Edits to a minibinder for a Nonomuraea DUF3558 protein

The target is a DUF3558 domain-containing protein from Nonomuraea.

Target sequence: MAAAIGMSACAGKAPEKVDTSPLSTAYAPPFICNYVPKAAVEQMTGVRDPLATGSLNPAVKDRPAIGACSIFQNSGDKPSILRITLDTAGSPGQINEQLQDGSKPLPPIVPDGVGYYVKDTNMETRVGSVLVRGKERLGIELVRGVKGRDNEADVVALMKLIAPKLIVGTGTPPPETKD

Starting binder sequence: MKDRKEAIKEILKIIEKAQKIAKKPRKEKPKEFAKVQKEREKVREKYEVDEDEDVRGAMSFVGVFLEDNFFDSFEKFRKSKLKFVKEFLKKELK

Structure prediction before any mutation:
Amino acid sequence: MAAAIGMSACAGKAPEKVDTSPLSTAYAPPFICNYVPKAAVEQMTGVRDPLATGSLNPAVKDRPAIGACSIFQNSGDKPSILRITLDTAGSPGQINEQLQDGSKPLPPIVPDGVGYYVKDTNMETRVGSVLVRGKERLGIELVRGVKGRDNEADVVALMKLIAPKLIVGTGTPPPETKD
Amino acid sequence: MKDRKEAIKEILKIIEKAQKIAKKPRKEKPKEFAKVQKEREKVREKYEVDEDEDVRGAMSFVGVFLEDNFFDSFEKFRKSKLKFVKEFLKKELK
């Protein structure tokens, strides 16, 4: 076959090296599970054209937020790389417990939101984050990130991208201190 | 989707199985969750769950908690999350 294919035809395409640029702040299609920019997932996981299943359903009138998006490598045993969950069983107390246990606080992302992020002590590149506003709870679990990237910054950036679209509750309940 | 009420009843059975497995020793959970995950996929296909936005959302939510290698901080929330989705689906039967 064509073993003489131009090796110098690497022009315009660098040798395989880790992209360490900050996660893109662009909220633009295509989207995975309707809300998660595909480009961000590919950048933070290093997986091109990942597989995804699920549905993320922000709150609408008379229907609470619910859903999950499970994202996988598209080869081999298709291991999980990123999980996103949305529910209405959250409370600020849950966040406070995690912060007292040493998790780092999320910056302000949505009005009245509180959250944390934490790197797994046993698994390189694995980072979890939870954001709560009232009872609405959004979780991001980077199951397998890219070695060499700032995986915590990636997860925080992803939370900034998707939380404003997913934590949208329109009611004005009192501040929630329990489940 | 096909037979919405029956699909929801089957999903509720899956959730009850997941709740029982969640109480087992951690070492036993992956194998047992994997069996329930296969049941979930059969129900998803049989009833065409993906065509109903609300039931699809609940089904995908359940699916996350049937995956192995679950992050430890999420494990502490598993009980409340499974209770939430169960209550959500019970309201959808009405």

Nothing here is measured: the structures and outcomes are all computed predictions.

Q: In which direction does proline in place of the binder's Asp72 push binding?

A: Upward, in the prediction, and this mutant becomes the parent, the design to which edits are applied. The aspartate, in a loop, has no steady target contact. Proline grazes target Asp120, and binder Lys76 gains a salt bridge to target Glu97. Proline may help by stiffening the loop or by removing a negative charge near Asp120.

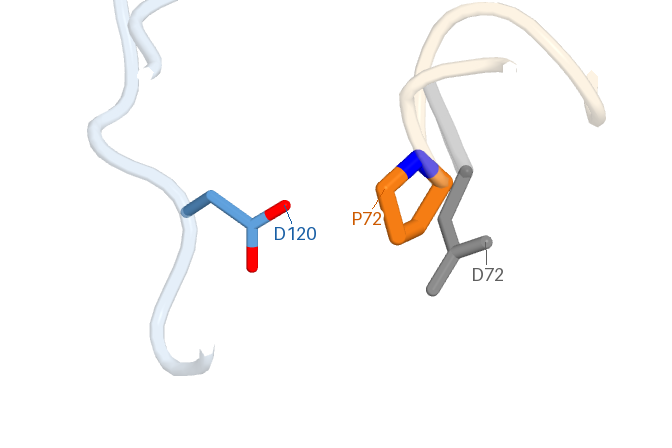
Proline (orange) in place of Asp72 (gray), with target Asp120 (blue). These views use one predicted model apiece and draw its polar contacts as dashes; a bond that most other predictions lack is treated as absent in the text.

Q: Would you keep or drop the mutant with leucine in place of Ser60 and lysine in place of Phe71?

A: Drop it; predicted binding suffers greatly. In helix 3, leucine gives up serine's contact with target Ala68 and its hydrogen bond to the target's Ser55 backbone. In the loop, Phe71 lies against target Val118, Lys119, Asp120, Arg126, Gly128 and Glu141, whereas lysine only skims Asp120. The binder also shifts position. Losing the ring probably matters, but the edits cannot be separated.

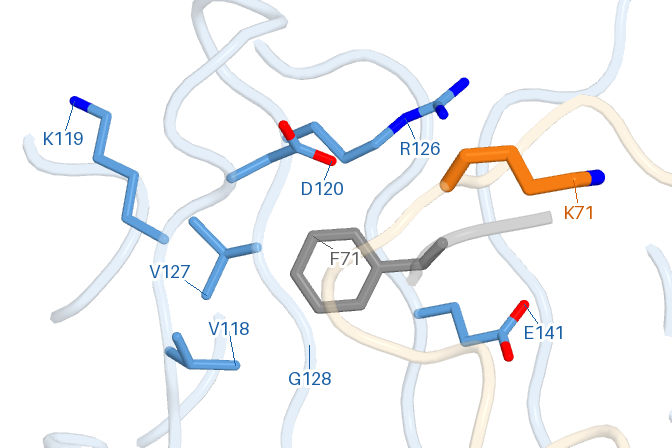
Lysine in place of Phe71, with target residues including Val118, Asp120, Arg126 and Glu141.

Q: Briefly: threonine in place of Phe84, and binding?

A: The edit severely impairs modelled binding, so the parent stays. From helix 4, Phe84 covers target Ile66, Asp87, Thr88 and Ala89. Threonine hardly reaches the last two, and binder Lys81 loses its salt bridge to target Asp87. This patch appears to need a broad nonpolar side chain.

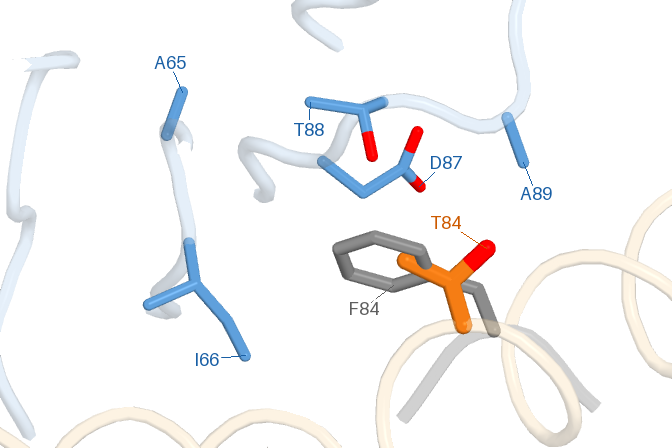
Threonine in place of Phe84, with target Ala65, Ile66, Asp87, Thr88 and Ala89.

Q: Consider isoleucine in place of Glu53 and proline in place of Phe71. Do they raise, lower or preserve binding?

A: They lower predicted binding sharply, and neither is kept. Loop residue 53 retains its backbone hydrogen bond to target Asn57 and now rests against it too. Proline, however, keeps only target Arg126 among Phe71's partners. The backbone hydrogen bond to target Glu141 also goes, plausibly because proline has no amide hydrogen to donate.

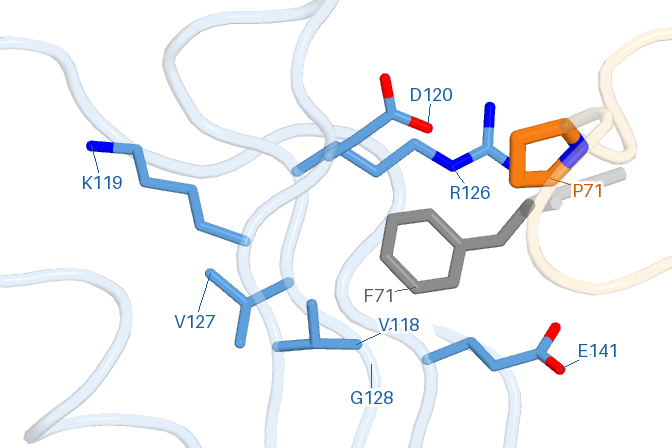
Proline in place of Phe71, with target residues including Val118, Arg126 and Glu141.

Q: How would you characterise the effect of glycine in place of Phe70?

A: Strongly unfavourable: computed binding suffers, and Phe70 stays. This loop residue only brushes target Arg83, Arg126 and Glu141, so its own contacts explain little. With glycine, though, binder Ser60 and Asn69 lose hydrogen bonds to target Ser55 and Arg83 respectively. A more flexible loop may position the surrounding residues less well.

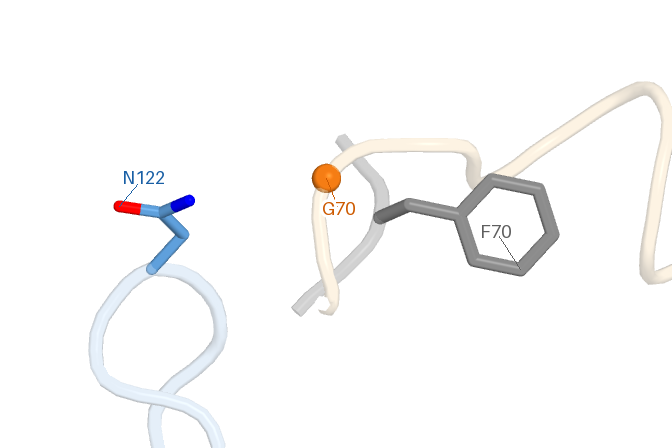
Glycine in place of Phe70, with target Asn122 and the parent overlaid on the mutant's pose.

Q: Which way do lysine in place of Val64 and leucine in place of Asp68 push binding?

A: Far downward in the prediction, which finds no reliable placement for the mutant. The parent stands. Its Val64, in helix 3, sits against target Ala68 and Thr85, and its loop residue Asp68 makes a backbone hydrogen bond to target Arg83. A long, charged lysine may fit valine's site poorly, but there are no trustworthy new contacts to check.

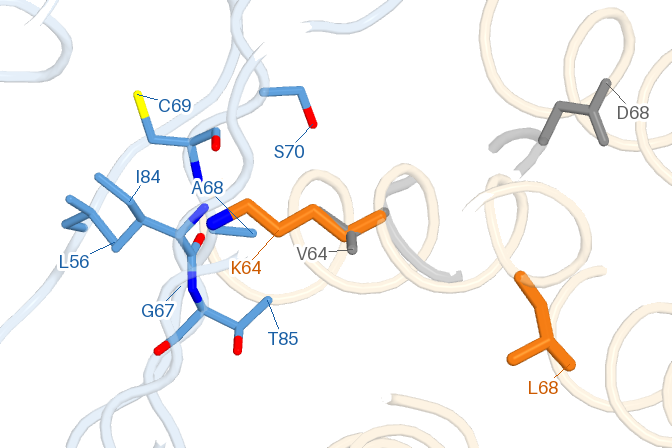
Lysine in place of Val64 and leucine in place of Asp68, overlaid on the parent's pose, with target residues including Ala68, Ser70 and Thr85.

Q: Would you keep or drop the mutant with aspartate in place of Ser73 and valine in place of Phe88?

A: Drop it; predicted binding falls steeply, and how the binder sits becomes uncertain. In the parent's loop, Ser73 lightly meets target Gln98, Tyr116 and Val118, while Phe88 in helix 4 leans on target Arg63, Pro64 and Ile66. Valine's shorter reach, the added charge or both could be responsible.

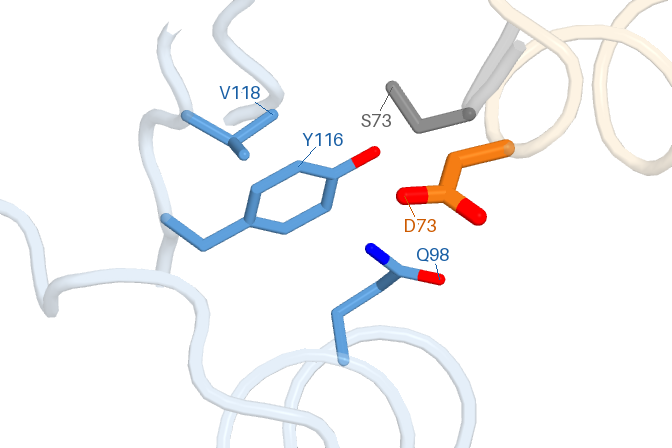
Aspartate in place of Ser73, with target Gln98, Tyr116 and Val118.

Q: In short: glycine in place of Asn69, tyrosine in place of Phe88, and binding?

A: The pair greatly impairs modelled binding and is set aside. Loop residue 69 keeps its backbone hydrogen bond to target Arg126 but loses the one to Arg83. Tyrosine still meets target Pro64 and Ile66, though no longer Arg63. These modest changes do not fully explain the fall; extra loop flexibility may contribute.

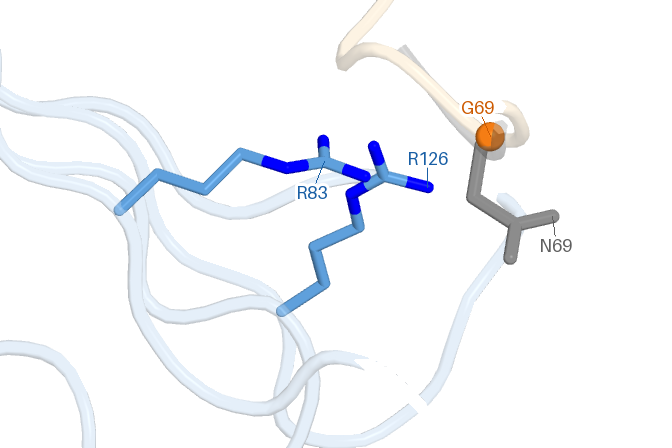
Glycine in place of Asn69, with target Arg83 and Arg126.

Q: Consider glycine in place of Ser60 and tyrosine in place of Phe71. Is binding raised, lowered or preserved?

A: Much lowered, by prediction, so the parent remains. Tyrosine retains many of the ring's contacts and adds hydrogen bonds to the target backbone at Val118 and Asp120. Glycine loses serine's hold on target Gly54 and Ser55 and scarcely reaches Ala68. The contacts cast more suspicion on glycine, without clearing tyrosine.

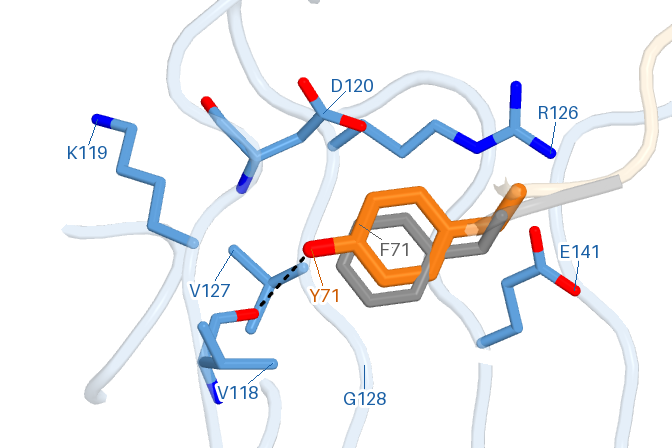
Tyrosine in place of Phe71, with target residues including Val118, Asp120 and Glu141.

Q: How would you describe the effect of glycine in place of Ser60 alone?

A: Highly unfavourable: predicted binding suffers, and the edit is discarded. Serine's packing against target Gly54 and Ala68 fades, and its hydrogen bond to Ser55 disappears. New backbone bonds from binder Glu53 and Gly57 to target Ser55 do not appear to compensate. Glycine probably leaves a gap and loosens helix 3, and it could account for the previous result by itself.

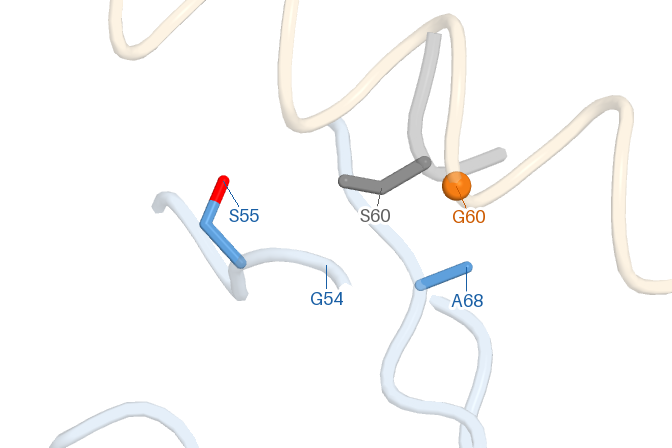
Glycine in place of Ser60, with target Gly54, Ser55 and Ala68.

Q: In which direction do alanine in place of Ser60 and isoleucine in place of Phe61 move binding?

A: Upward, as modelled, and both edits enter the parent. Alanine keeps contact with target Ala68 without serine's hydrogen bond, suggesting that bond is dispensable. Next to it in helix 3, isoleucine meets target Ile66 and Gly67, where phenylalanine meets Gly67, Leu86 and Asp87. Alanine's preference for helices or isoleucine's fit may help, but neither is tested alone.

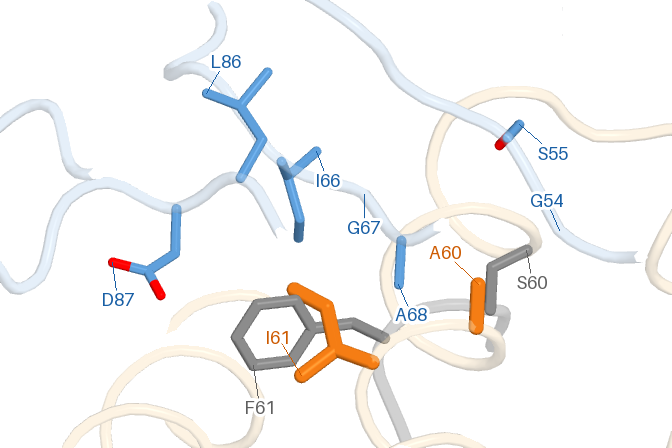
Alanine in place of Ser60 and isoleucine in place of Phe61, with target residues including Ile66, Gly67 and Ala68.

Q: Would you keep or drop the mutant with asparagine in place of Ile61?

A: Drop it; computed binding suffers. Asparagine trades isoleucine's packing against target Ile66 and Gly67 for a hydrogen bond to the Gly67 backbone. That bond may not repay the lost nonpolar contact and the cost of taking an amide out of water.

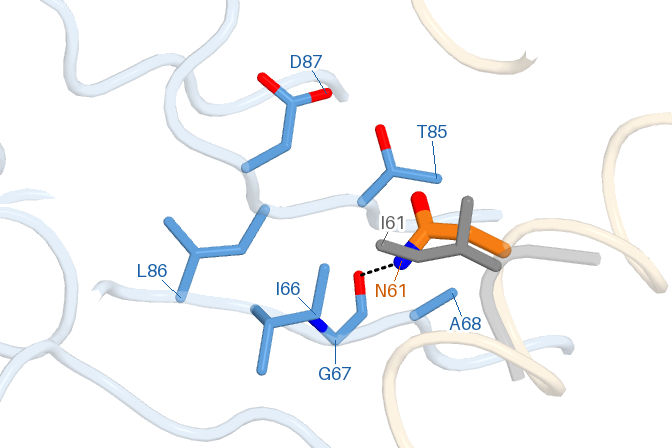
Asparagine in place of Ile61, with target residues including Ile66, Gly67 and Thr85.

Q: Briefly: isoleucine in place of Ala58, and binding?

A: It impairs predicted binding badly, so Ala58 stays. This helix 3 position goes from a light touch on target Ile66 to firm contact. However, binder Phe88 loses target Arg63 and Ile66, and binder Lys81 loses its salt bridge to target Asp87. The added bulk may crowd helix 4 away from its site.

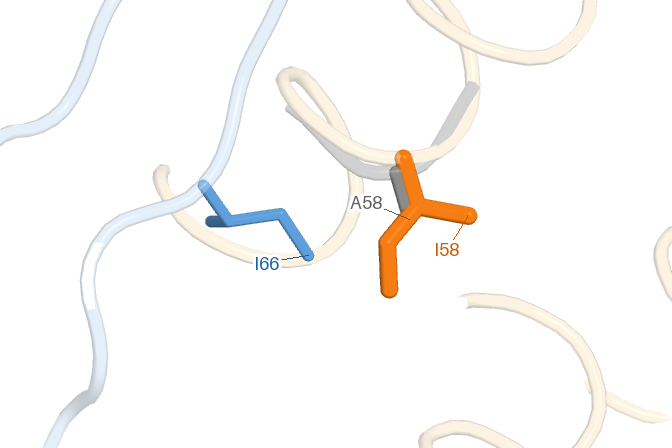
Isoleucine in place of Ala58, with target Ile66.

Q: Consider tyrosine in place of Ala60 and alanine in place of Lys81. Do they raise, lower or preserve binding?

A: They raise predicted binding, and the mutant becomes the parent. Tyrosine keeps alanine's contact with target Ala68 and spreads over Thr53, Gly54 and Ser55, small strand residues that plausibly leave room for a flat ring. In helix 4, alanine gives up lysine's hydrogen bond to target Thr85 and salt bridge to Asp87, but also removes a positive charge near target Arg137. Either edit, or both, could supply the gain.

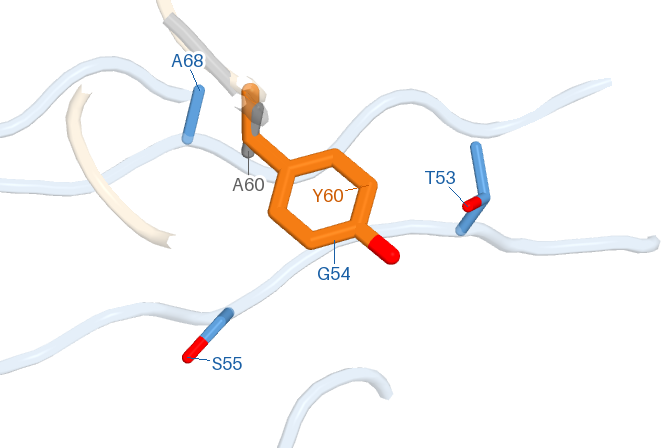
Tyrosine in place of Ala60, with target Thr53, Gly54, Ser55 and Ala68.

Q: How would you characterise the effect of tyrosine in place of Arg56 and alanine in place of Phe71?

A: Unfavourable: modelled binding suffers, and the parent is retained. In helix 3, tyrosine loses arginine's hydrogen bond to target Ser55 while adding contact with Gly54. Alanine makes a backbone hydrogen bond to target Glu141 but has none of the ring's broad packing, probably the greater loss.

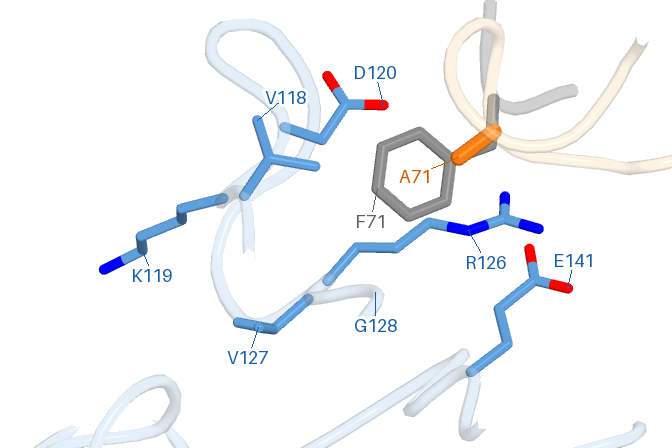
Alanine in place of Phe71, with target residues including Val118, Arg126, Gly128 and Glu141.

The best design overall carries tyrosine in place of Ser60, isoleucine in place of Phe61, proline in place of Asp72 and alanine in place of Lys81. It is predicted to bind far better than the start, with a confidently modelled interface.

Final binder sequence: MKDRKEAIKEILKIIEKAQKIAKKPRKEKPKEFAKVQKEREKVREKYEVDEDEDVRGAMYIVGVFLEDNFFPSFEKFRKSALKFVKEFLKKELK

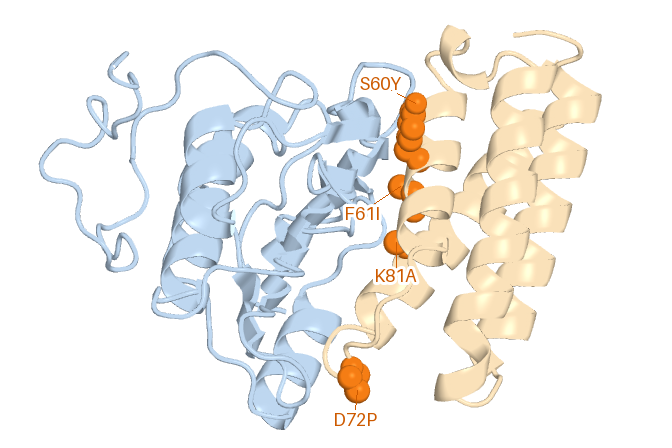
The final complex, with the target pale blue, the binder pale orange and the side chains that differ from the start as orange spheres.

Against this target, the predictions favour broad aromatic and nonpolar packing. In the binder's helix 3, that means tyrosine at 60 over the target's strand from Thr53 to Ser55, with nonpolar side chains at 61 and 64 and a small one at 58. In the loop, they favour proline at 72 and phenylalanine at 70 and 71, although 71 is only ever edited alongside another position. In helix 4, they favour large rings at 84 and 88 around target Pro64 and Ile66, with firmer evidence for 84, while lysine at 81 appears dispensable. Binder Phe74 and Phe77 on target Val130, and the salt bridge from binder Glu67 to target Arg83, also form part of the interface but go untested.

The predictions argue against glycine at binder positions 60 or 70, a polar side chain at 61, bulk at 58 and a small residue at 84. Less certainly, because the edits come in pairs, they also disfavour charge at 64 or 73, glycine at 69 and loss of the ring at 71 or 88.